# Antibody variants against a bacterial nucleotidyltransferase domain protein

The target is a bacterial protein containing a polymerase beta nucleotidyltransferase domain. Its binding site spans a helix, a strand and nearby loops, where hydrophobic side chains lie among charged ones.

Target sequence: MGPGFSTQLLDGVLERERAEREGRRIQLIKKVFAAIARLAQEILFEEAYLFGSIVKTQRFSKGSDVDIGFVGLRDEDFFKAMSFISREIGVEVDVIQLEGHRLEARVKREGLKWKRKV

Starting antibody Fv: VH: QVQLVQSGAEVKKPGASVKVSCKAFGYTFTSYGIHWVRQAPGQGLEWVGWIYPKYDYTKYAQKFQGRVTMTRDTSISTAYMELSRLRSDDTAVYYCARNGSRKDYGGMGVWGQGTMVTVSS VL: DIQMTQSPSSVSASVGDRVTIACRASQDVSNGLNWYQQRPGKAPQLLIYAASNLQSGVPSRFSGSGSGTDFTLTINSLQPEDFATYYCQQYNSLPLTFGGGTKLEIK

Co-folded model of the target and the binder:
Amino acid sequence: MGPGFSTQLLDGVLERERAEREGRRIQLIKKVFAAIARLAQEILFEEAYLFGSIVKTQRFSKGSDVDIGFVGLRDEDFFKAMSFISREIGVEVDVIQLEGHRLEARVKREGLKWKRKV
Amino acid sequence: QVQLVQSGAEVKKPGASVKVSCKAFGYTFTSYGIHWVRQAPGQGLEWVGWIYPKYDYTKYAQKFQGRVTMTRDTSISTAYMELSRLRSDDTAVYYCARNGSRKDYGGMGVWGQGTMVTVSS
Amino acid sequence: DIQMTQSPSSVSASVGDRVTIACRASQDVSNGLNWYQQRPGKAPQLLIYAASNLQSGVPSRFSGSGSGTDFTLTINSLQPEDFATYYCQQYNSLPLTFGGGTKLEIK
Repeated sequence: MGPGFSTQLLDGVLERERAEREGRRIQLIKKVFAAIARLAQEILFEEAYLFGSIVKTQRFSKGSDVDIGFVGLRDEDFFKAMSFISREIGVEVDVIQLEGHRLEARVKREGLKWKRKV
Repeated sequence: QVQLVQSGAEVKKPGASVKVSCKAFGYTFTSYGIHWVRQAPGQGLEWVGWIYPKYDYTKYAQKFQGRVTMTRDTSISTAYMELSRLRSDDTAVYYCARNGSRKDYGGMGVWGQGTMVTVSS
Repeated sequence: DIQMTQSPSSVSASVGDRVTIACRASQDVSNGLNWYQQRPGKAPQLLIYAASNLQSGVPSRFSGSGSGTDFTLTINSLQPEDFATYYCQQYNSLPLTFGGGTKLEIK
């Protein structure tokens, strides 16, 4: 850092970048919930949860996958659920069926549950 | 360079088992699923199943349920398909294939070279 | 299981011709349909994904269309290297299923 360079100016750039990344994460969560709502019109499932880096402040980066856990998703609909949501949001999606999965308790406790509209 | 390299041809007797390997190169092995597809001589393509290495998650076609096991070893970026209780109509080329883009999870964008499995008495 | 029916089972055509191959699903598969090319003695290669999207590196003379149950693959200026068998494949429901194939013979 040469003479006259301000750490305050650098700090301002870094703060704007963090805010922009956080904004993209939050906007993506909204897109994922919208995609799940549309999927619910075509296939059966009881519950859906977002988990992993997408639900953690400042933990979601470019290239991260979106992790989604389902309750009641039928085996025959497994690829449709992943493909539908991934296509809608433009990001890679990992799907797990939560029943009996080692992550079930943690995802239900710490994840962000999709709310079905009435 | 994304590539899948399969183990060599196998000749088996009816009732035996075969285990075919598929080694992945040039990408993060745990980030993509691997399909297994077979093709009997002169015939079409038949989906056997799929494994997702990240979660060790498998899906099998019902026809093979109870006879097929798909596994992986993430330390050497290798997927395996084992087919047991072989019979003559299991004679086929067995392919592994990786998922394509994020918009095509059921697509098979990268294929291994195939492994001929011959079942004869 | 979703049955995929291809037609014709074989077709003979000349270089420069336009060839159309049909694929019909027994149930609605939305746009969850892929097309593959397989040359003799080689592994299949993905041509078209999600009904109409061209895989990277595939010549623009190939195109796909359709949705629901009826799909087509079109080759608009047939080249000698297009001698192959073509398969459609749905991924809307497990198990994943392929069509019976269409063998393209070049005169």

Numbering is sequential along each chain. Antibody residues are labelled heavy or light, and unlabelled residues belong to the target. All structures and changes in binding described here come from prediction, not experiment. Each mutant is made from, and compared with, the parent sequence, meaning the best design up to that point.

## 1. Heavy Y32→N

Heavy Y32, in CDR-H1, makes no consistent contact with the target. With asparagine here, the mutant underperforms in silico and is set aside. Its binding geometry is uncertain, so contacts offer no explanation, although the tyrosine may help support the antibody's own loops.

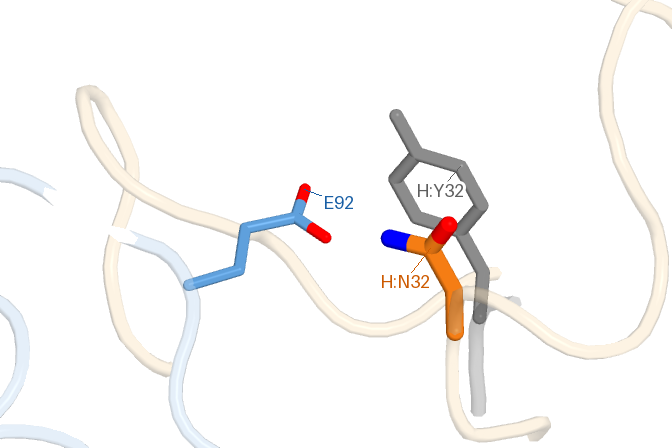
Heavy Y32→N is shown with target E92, with the old side chain gray, the new one orange and the target blue. Only one of the repeated predictions is pictured each time, with dashes for its possible hydrogen bonds; the text counts only contacts that most of the models share.

## 2. Heavy Y55→V / heavy K59→L / heavy G106→W

In CDR-H2, heavy Y55 hydrogen-bonds to D67 and rests against I96 and L103, while heavy K59 forms a salt bridge with D75, lies against F78 and hydrogen-bonds to Q97. Heavy G106, in CDR-H3, grazes F79.

This mutant is a far poorer predicted binder, and the parent sequence stands. No reliable complex emerges. Lost polar bonds or crowding by tryptophan could be responsible, but their effects cannot be separated.

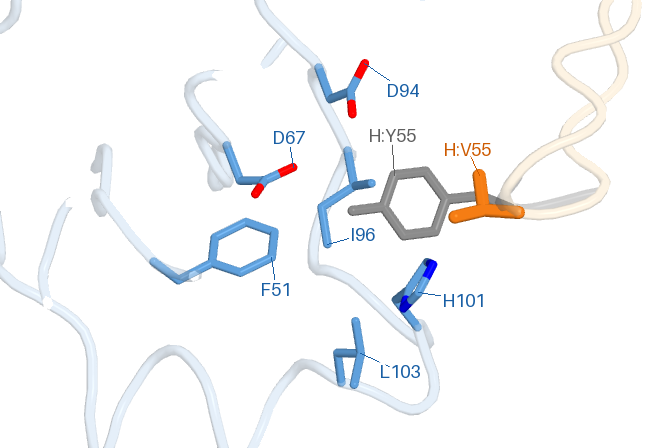
Heavy Y55→V is overlaid on the parent's pose, beside target D67, I96 and L103.

## 3. Heavy R102→A

Heavy R102, in CDR-H3, contacts E92 and hydrogen-bonds to S86 through its backbone. Alanine leaves predicted binding about the same and is not adopted. It sits against G90, V91 and E92, with a backbone hydrogen bond to E92. The long, charged side chain thus seems dispensable, perhaps because the main chain can bond to the target either way.

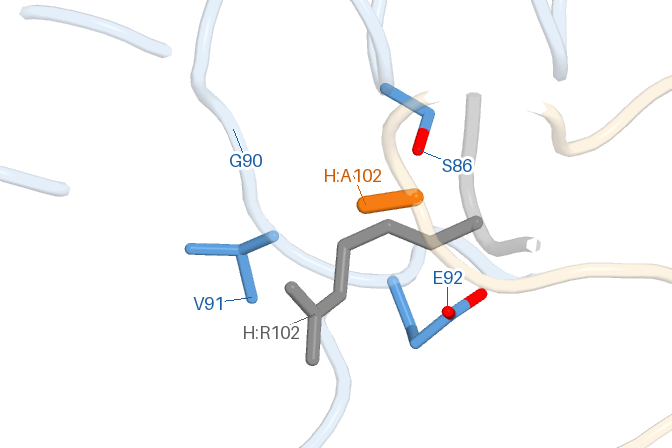
Heavy R102→A is shown with target S86, G90, V91 and E92.

## 4. Heavy S31→T

Heavy S31, in CDR-H1, has no stable partner on the target. The threonine mutant performs much like the parent sequence in silico and is not kept. Threonine brushes D65, and heavy R102 gains a salt bridge with E92, but these additions apparently count for little.

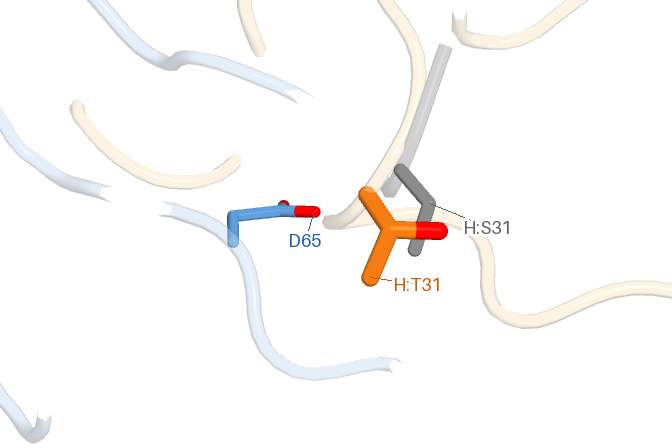
Heavy S31→T is shown beside target D65.

## 5. Heavy Y55→T / light N92→R / light S93→Y

Heavy Y55 engages D67, I96 and L103. In CDR-L3, light N92 and light S93 both skim E76, and the former also reaches K80.

Together the mutations are predicted to weaken binding greatly, and none is retained. The mutant cannot be placed on the target with confidence. Like mutant 2, it lacks the heavy Y55 ring, which suggests a role for that ring, though neither mutant isolates it.

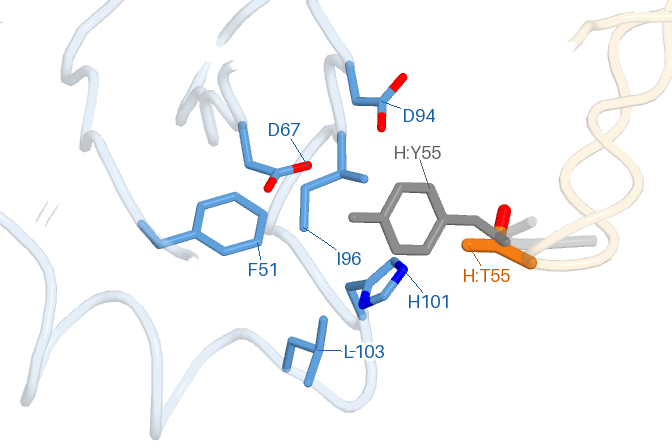
Heavy Y55→T is superimposed on the parent's pose, near target D67, I96 and L103.

## 6. Heavy W50→M

Heavy W50, in CDR-H2, covers the hydrophobic patch of F78, F79 and M82 on the target helix. The methionine mutant is expected to be a much weaker binder and is discarded. It yields no dependable bound structure. Methionine is also hydrophobic, but its thin, flexible chain probably cannot replace the broad, rigid face of an indole.

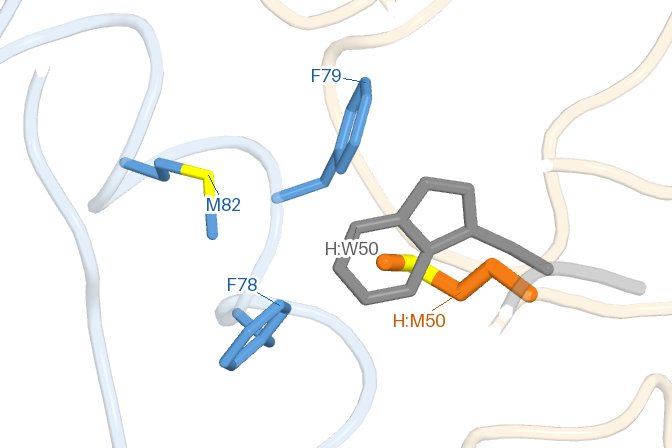
Heavy W50→M is shown with target F78, F79 and M82.

## 7. Heavy K103→Y

Heavy K103, in CDR-H3, makes only glancing contact with S86. Predicted binding is essentially unchanged with tyrosine, so lysine stays. The ring lies along S86, G90, V91 and E92, the residue hydrogen-bonds to the G90 backbone, and heavy R102 again pairs with E92. The cost of displacing water from this largely polar surface may cancel the added contacts.

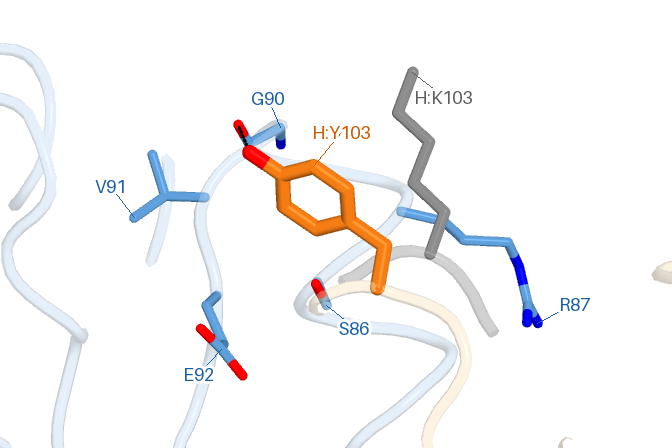
Heavy K103→Y is shown among target S86, R87, G90, V91 and E92.

## 8. Heavy Y55→F

This mutation removes only the hydroxyl of heavy Y55, the residue that hydrogen-bonds to D67 and touches I96 and L103. The mutant is a comparable predicted binder and does not replace the parent sequence. Phenylalanine loses the bond but keeps both hydrophobic partners and also meets D94. The hydroxyl therefore appears optional when the ring remains.

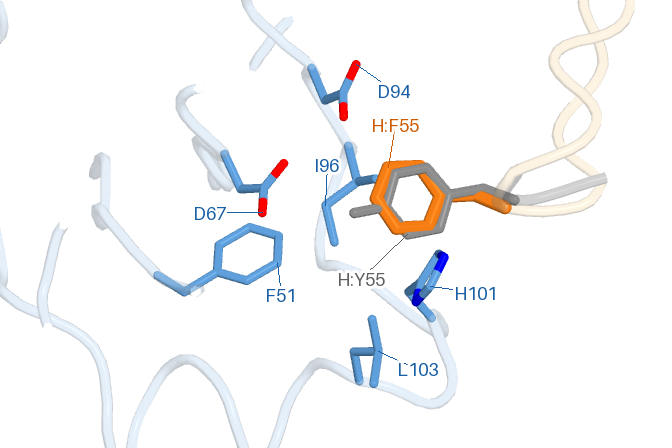
Heavy Y55→F is shown with target D67, D94, I96 and L103.

## 9. Light G32→M

Light G32, in CDR-L1, has no side chain and no persistent target contact. The methionine mutant outperforms in silico and becomes the parent sequence. The new side chain lies against K80, and heavy Y105 gains contact with F79. Methionine plausibly fills empty space beside the hydrocarbon stem of the target lysine.

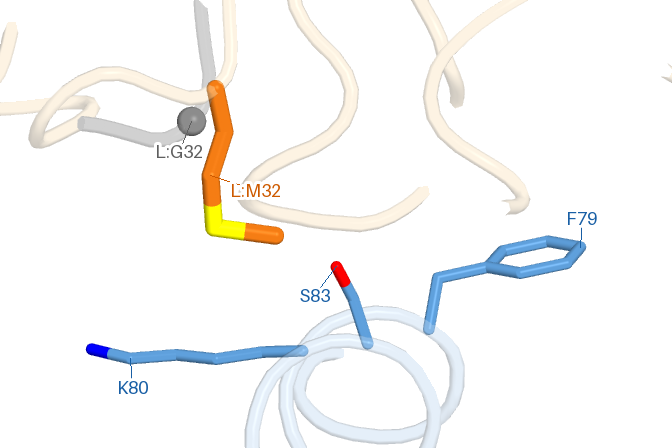
Light G32→M is shown with target F79, K80 and S83.

## 10. Heavy Y57→T

Heavy Y57, in CDR-H2, touches F78, I96 and H101 and hydrogen-bonds to both the backbone and side chain of Q97. Threonine is predicted to strengthen binding greatly, and it joins light M32 in the parent sequence.

The smaller residue keeps only a faint contact with F78, so the contacts do not explain the gain. The tyrosine may have fitted with some strain, or the β-branched threonine may better suit the local backbone.

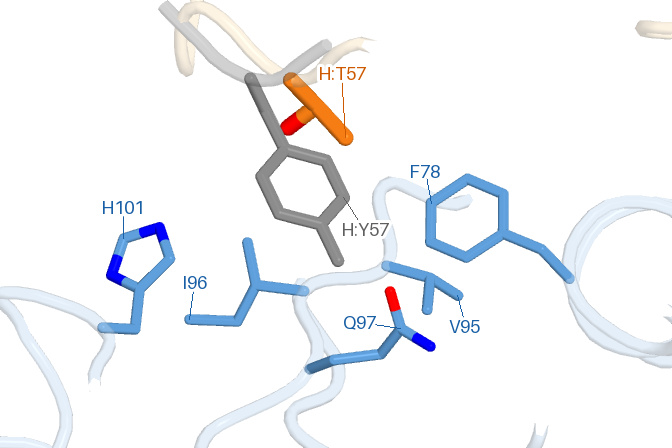
Heavy Y57→T is shown with target F78, I96, Q97 and H101.

## 11. Heavy K103→T / light L94→R / light L96→E

Heavy K103 now rests on G90. In CDR-L3, light L94 contacts E76 and F79 and shares a main-chain hydrogen bond with E76, while light L96 just reaches F79.

The mutant underperforms by a wide margin in silico and is dropped. Its placement on the target is unresolved. Burying charges beside the F79 ring is a likely penalty, although the heavy-chain mutation may contribute.

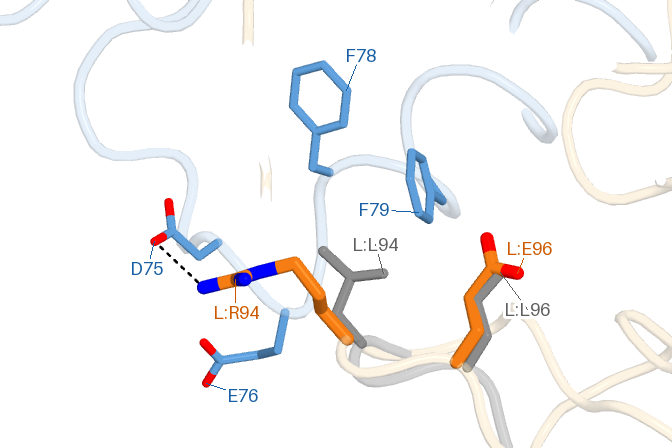
Light L94→R / light L96→E is shown with target D75, E76, F78 and F79.

## 12. Heavy W50→F / heavy K59→V / light M32→H

Heavy W50 spans F78, F79 and M82, heavy K59 engages D75, F78 and Q97, and light M32 leans on K80. Much weaker binding is expected of this combination, so the parent sequence is unchanged.

There is no trustworthy model of the new contacts. A smaller ring may cover the hydrophobic patch poorly, consistent with mutant 6, but losing the lysine's charge or the methionine could matter as well.

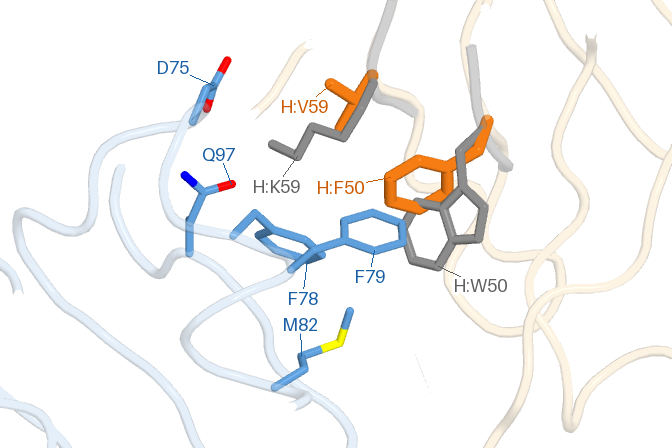
Heavy W50→F / heavy K59→V is overlaid on the parent's pose, with target D75, F78, F79, M82 and Q97.

## 13. Heavy Y52→K / light Y91→S / light L94→I

Heavy Y52, in CDR-H2, touches and hydrogen-bonds to D94. Light Y91, in CDR-L3, grazes F79, K80, S83 and R87, and light L94 sits against E76 and F79. The mutant is a better predicted binder, and all three mutations are carried forward.

Heavy K52 forms a salt bridge with D94, and light S91 still skims F79 and K80. Light I94 preserves the leucine's contacts, including the backbone bond to E76, and adds D75. Elsewhere, framework residue heavy W47 meets F79, heavy Y55 settles against D67 and heavy R102 bonds to the backbone of G90, which heavy K103 no longer touches. Charge pairing with D94 is a plausible source of the gain, but no mutation is tested alone.

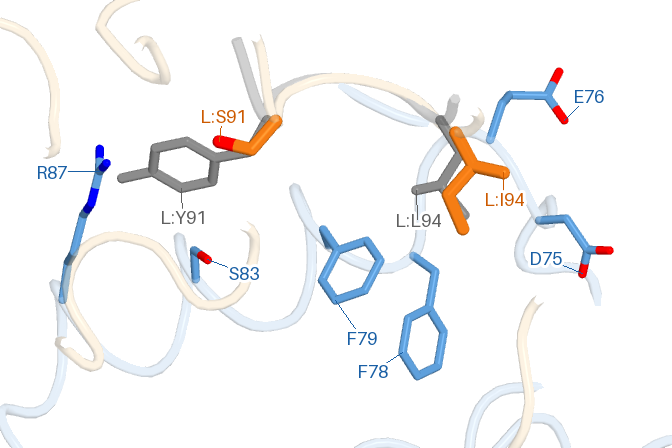
Light L94→I / light Y91→S is shown with target D75, E76, F79, S83 and R87.

## 14. Heavy Y105→R / light S91→F / light I94→L

Heavy Y105, in CDR-H3, nestles among F79, M82, S83 and S86, with hydrogen bonds to S83, S86, E92 and the V93 backbone. Light S91 brushes F79 and K80, and light I94 contacts D75, E76 and F79. These mutations are predicted to weaken binding sharply and are not kept.

Heavy R105 forms a salt bridge with E92 and retains M82 and the V93 bond, but loses the other helix contacts. Light F91 only grazes F79 and S83, while light L94 keeps F79 and the E76 backbone bond. Heavy W47 also parts from F79, and heavy K103 from R87. The new salt bridge probably cannot repay the loss of the tyrosine's close fit, though the light-chain mutations may share responsibility.

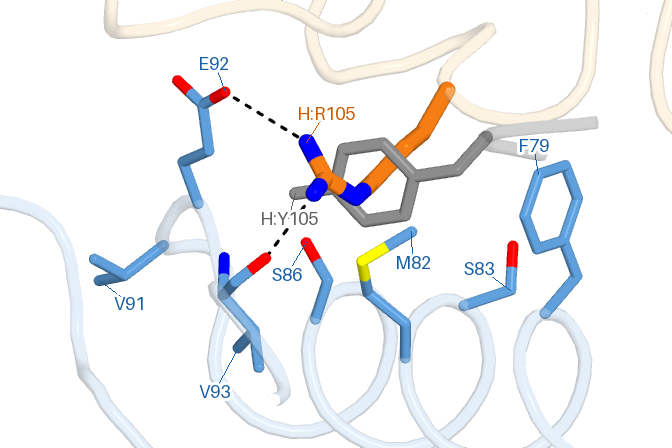
Heavy Y105→R is shown with target F79, M82, S83, S86, E92 and V93.

## What the predictions favor

Mutant 13 is the best design overall and a far better predicted binder than the start. It carries heavy Y52→K / heavy Y57→T / light G32→M / light Y91→S / light L94→I, and its interface is modelled with confidence.

Final sequence: VH: QVQLVQSGAEVKKPGASVKVSCKAFGYTFTSYGIHWVRQAPGQGLEWVGWIKPKYDTTKYAQKFQGRVTMTRDTSISTAYMELSRLRSDDTAVYYCARNGSRKDYGGMGVWGQGTMVTVSS VL: DIQMTQSPSSVSASVGDRVTIACRASQDVSNMLNWYQQRPGKAPQLLIYAASNLQSGVPSRFSGSGSGTDFTLTINSLQPEDFATYYCQQSNSIPLTFGGGTKLEIK

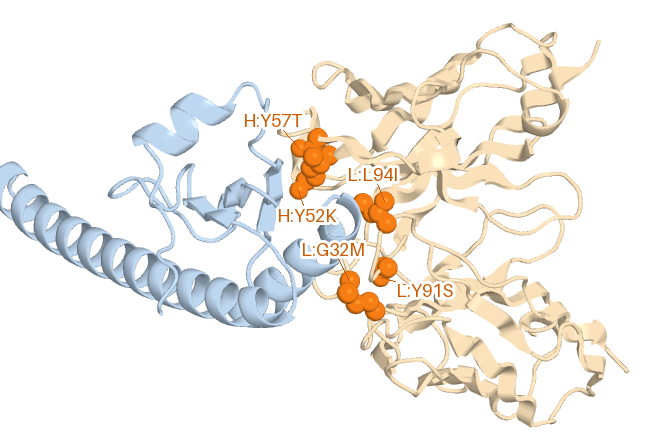
The final complex is shown with the target pale blue, the antibody pale orange and the side chains that differ from the start as orange spheres.

The predictions favor a hydrophobic core over F78, F79 and M82. Tryptophan at heavy 50 has the most direct support, accompanied by tyrosine at heavy 105 and aliphatic residues at light 94 and 96. Around this core, lysines at heavy 52, 54 and 59 complement the target's aspartates, and an aromatic ring at heavy 55 covers I96 and L103. Single mutations favor methionine over glycine at light 32 and, strongly, threonine over tyrosine at heavy 57.

The predictions disfavor shrinking heavy W50 or replacing heavy Y32 with asparagine. Combined mutants also caution against new charges near F79, small residues at heavy 55 and loss of the lysine at heavy 59. Extra contacts at heavy 31 and 103 bring no predicted benefit, so fit at the core appears to matter more than a larger rim.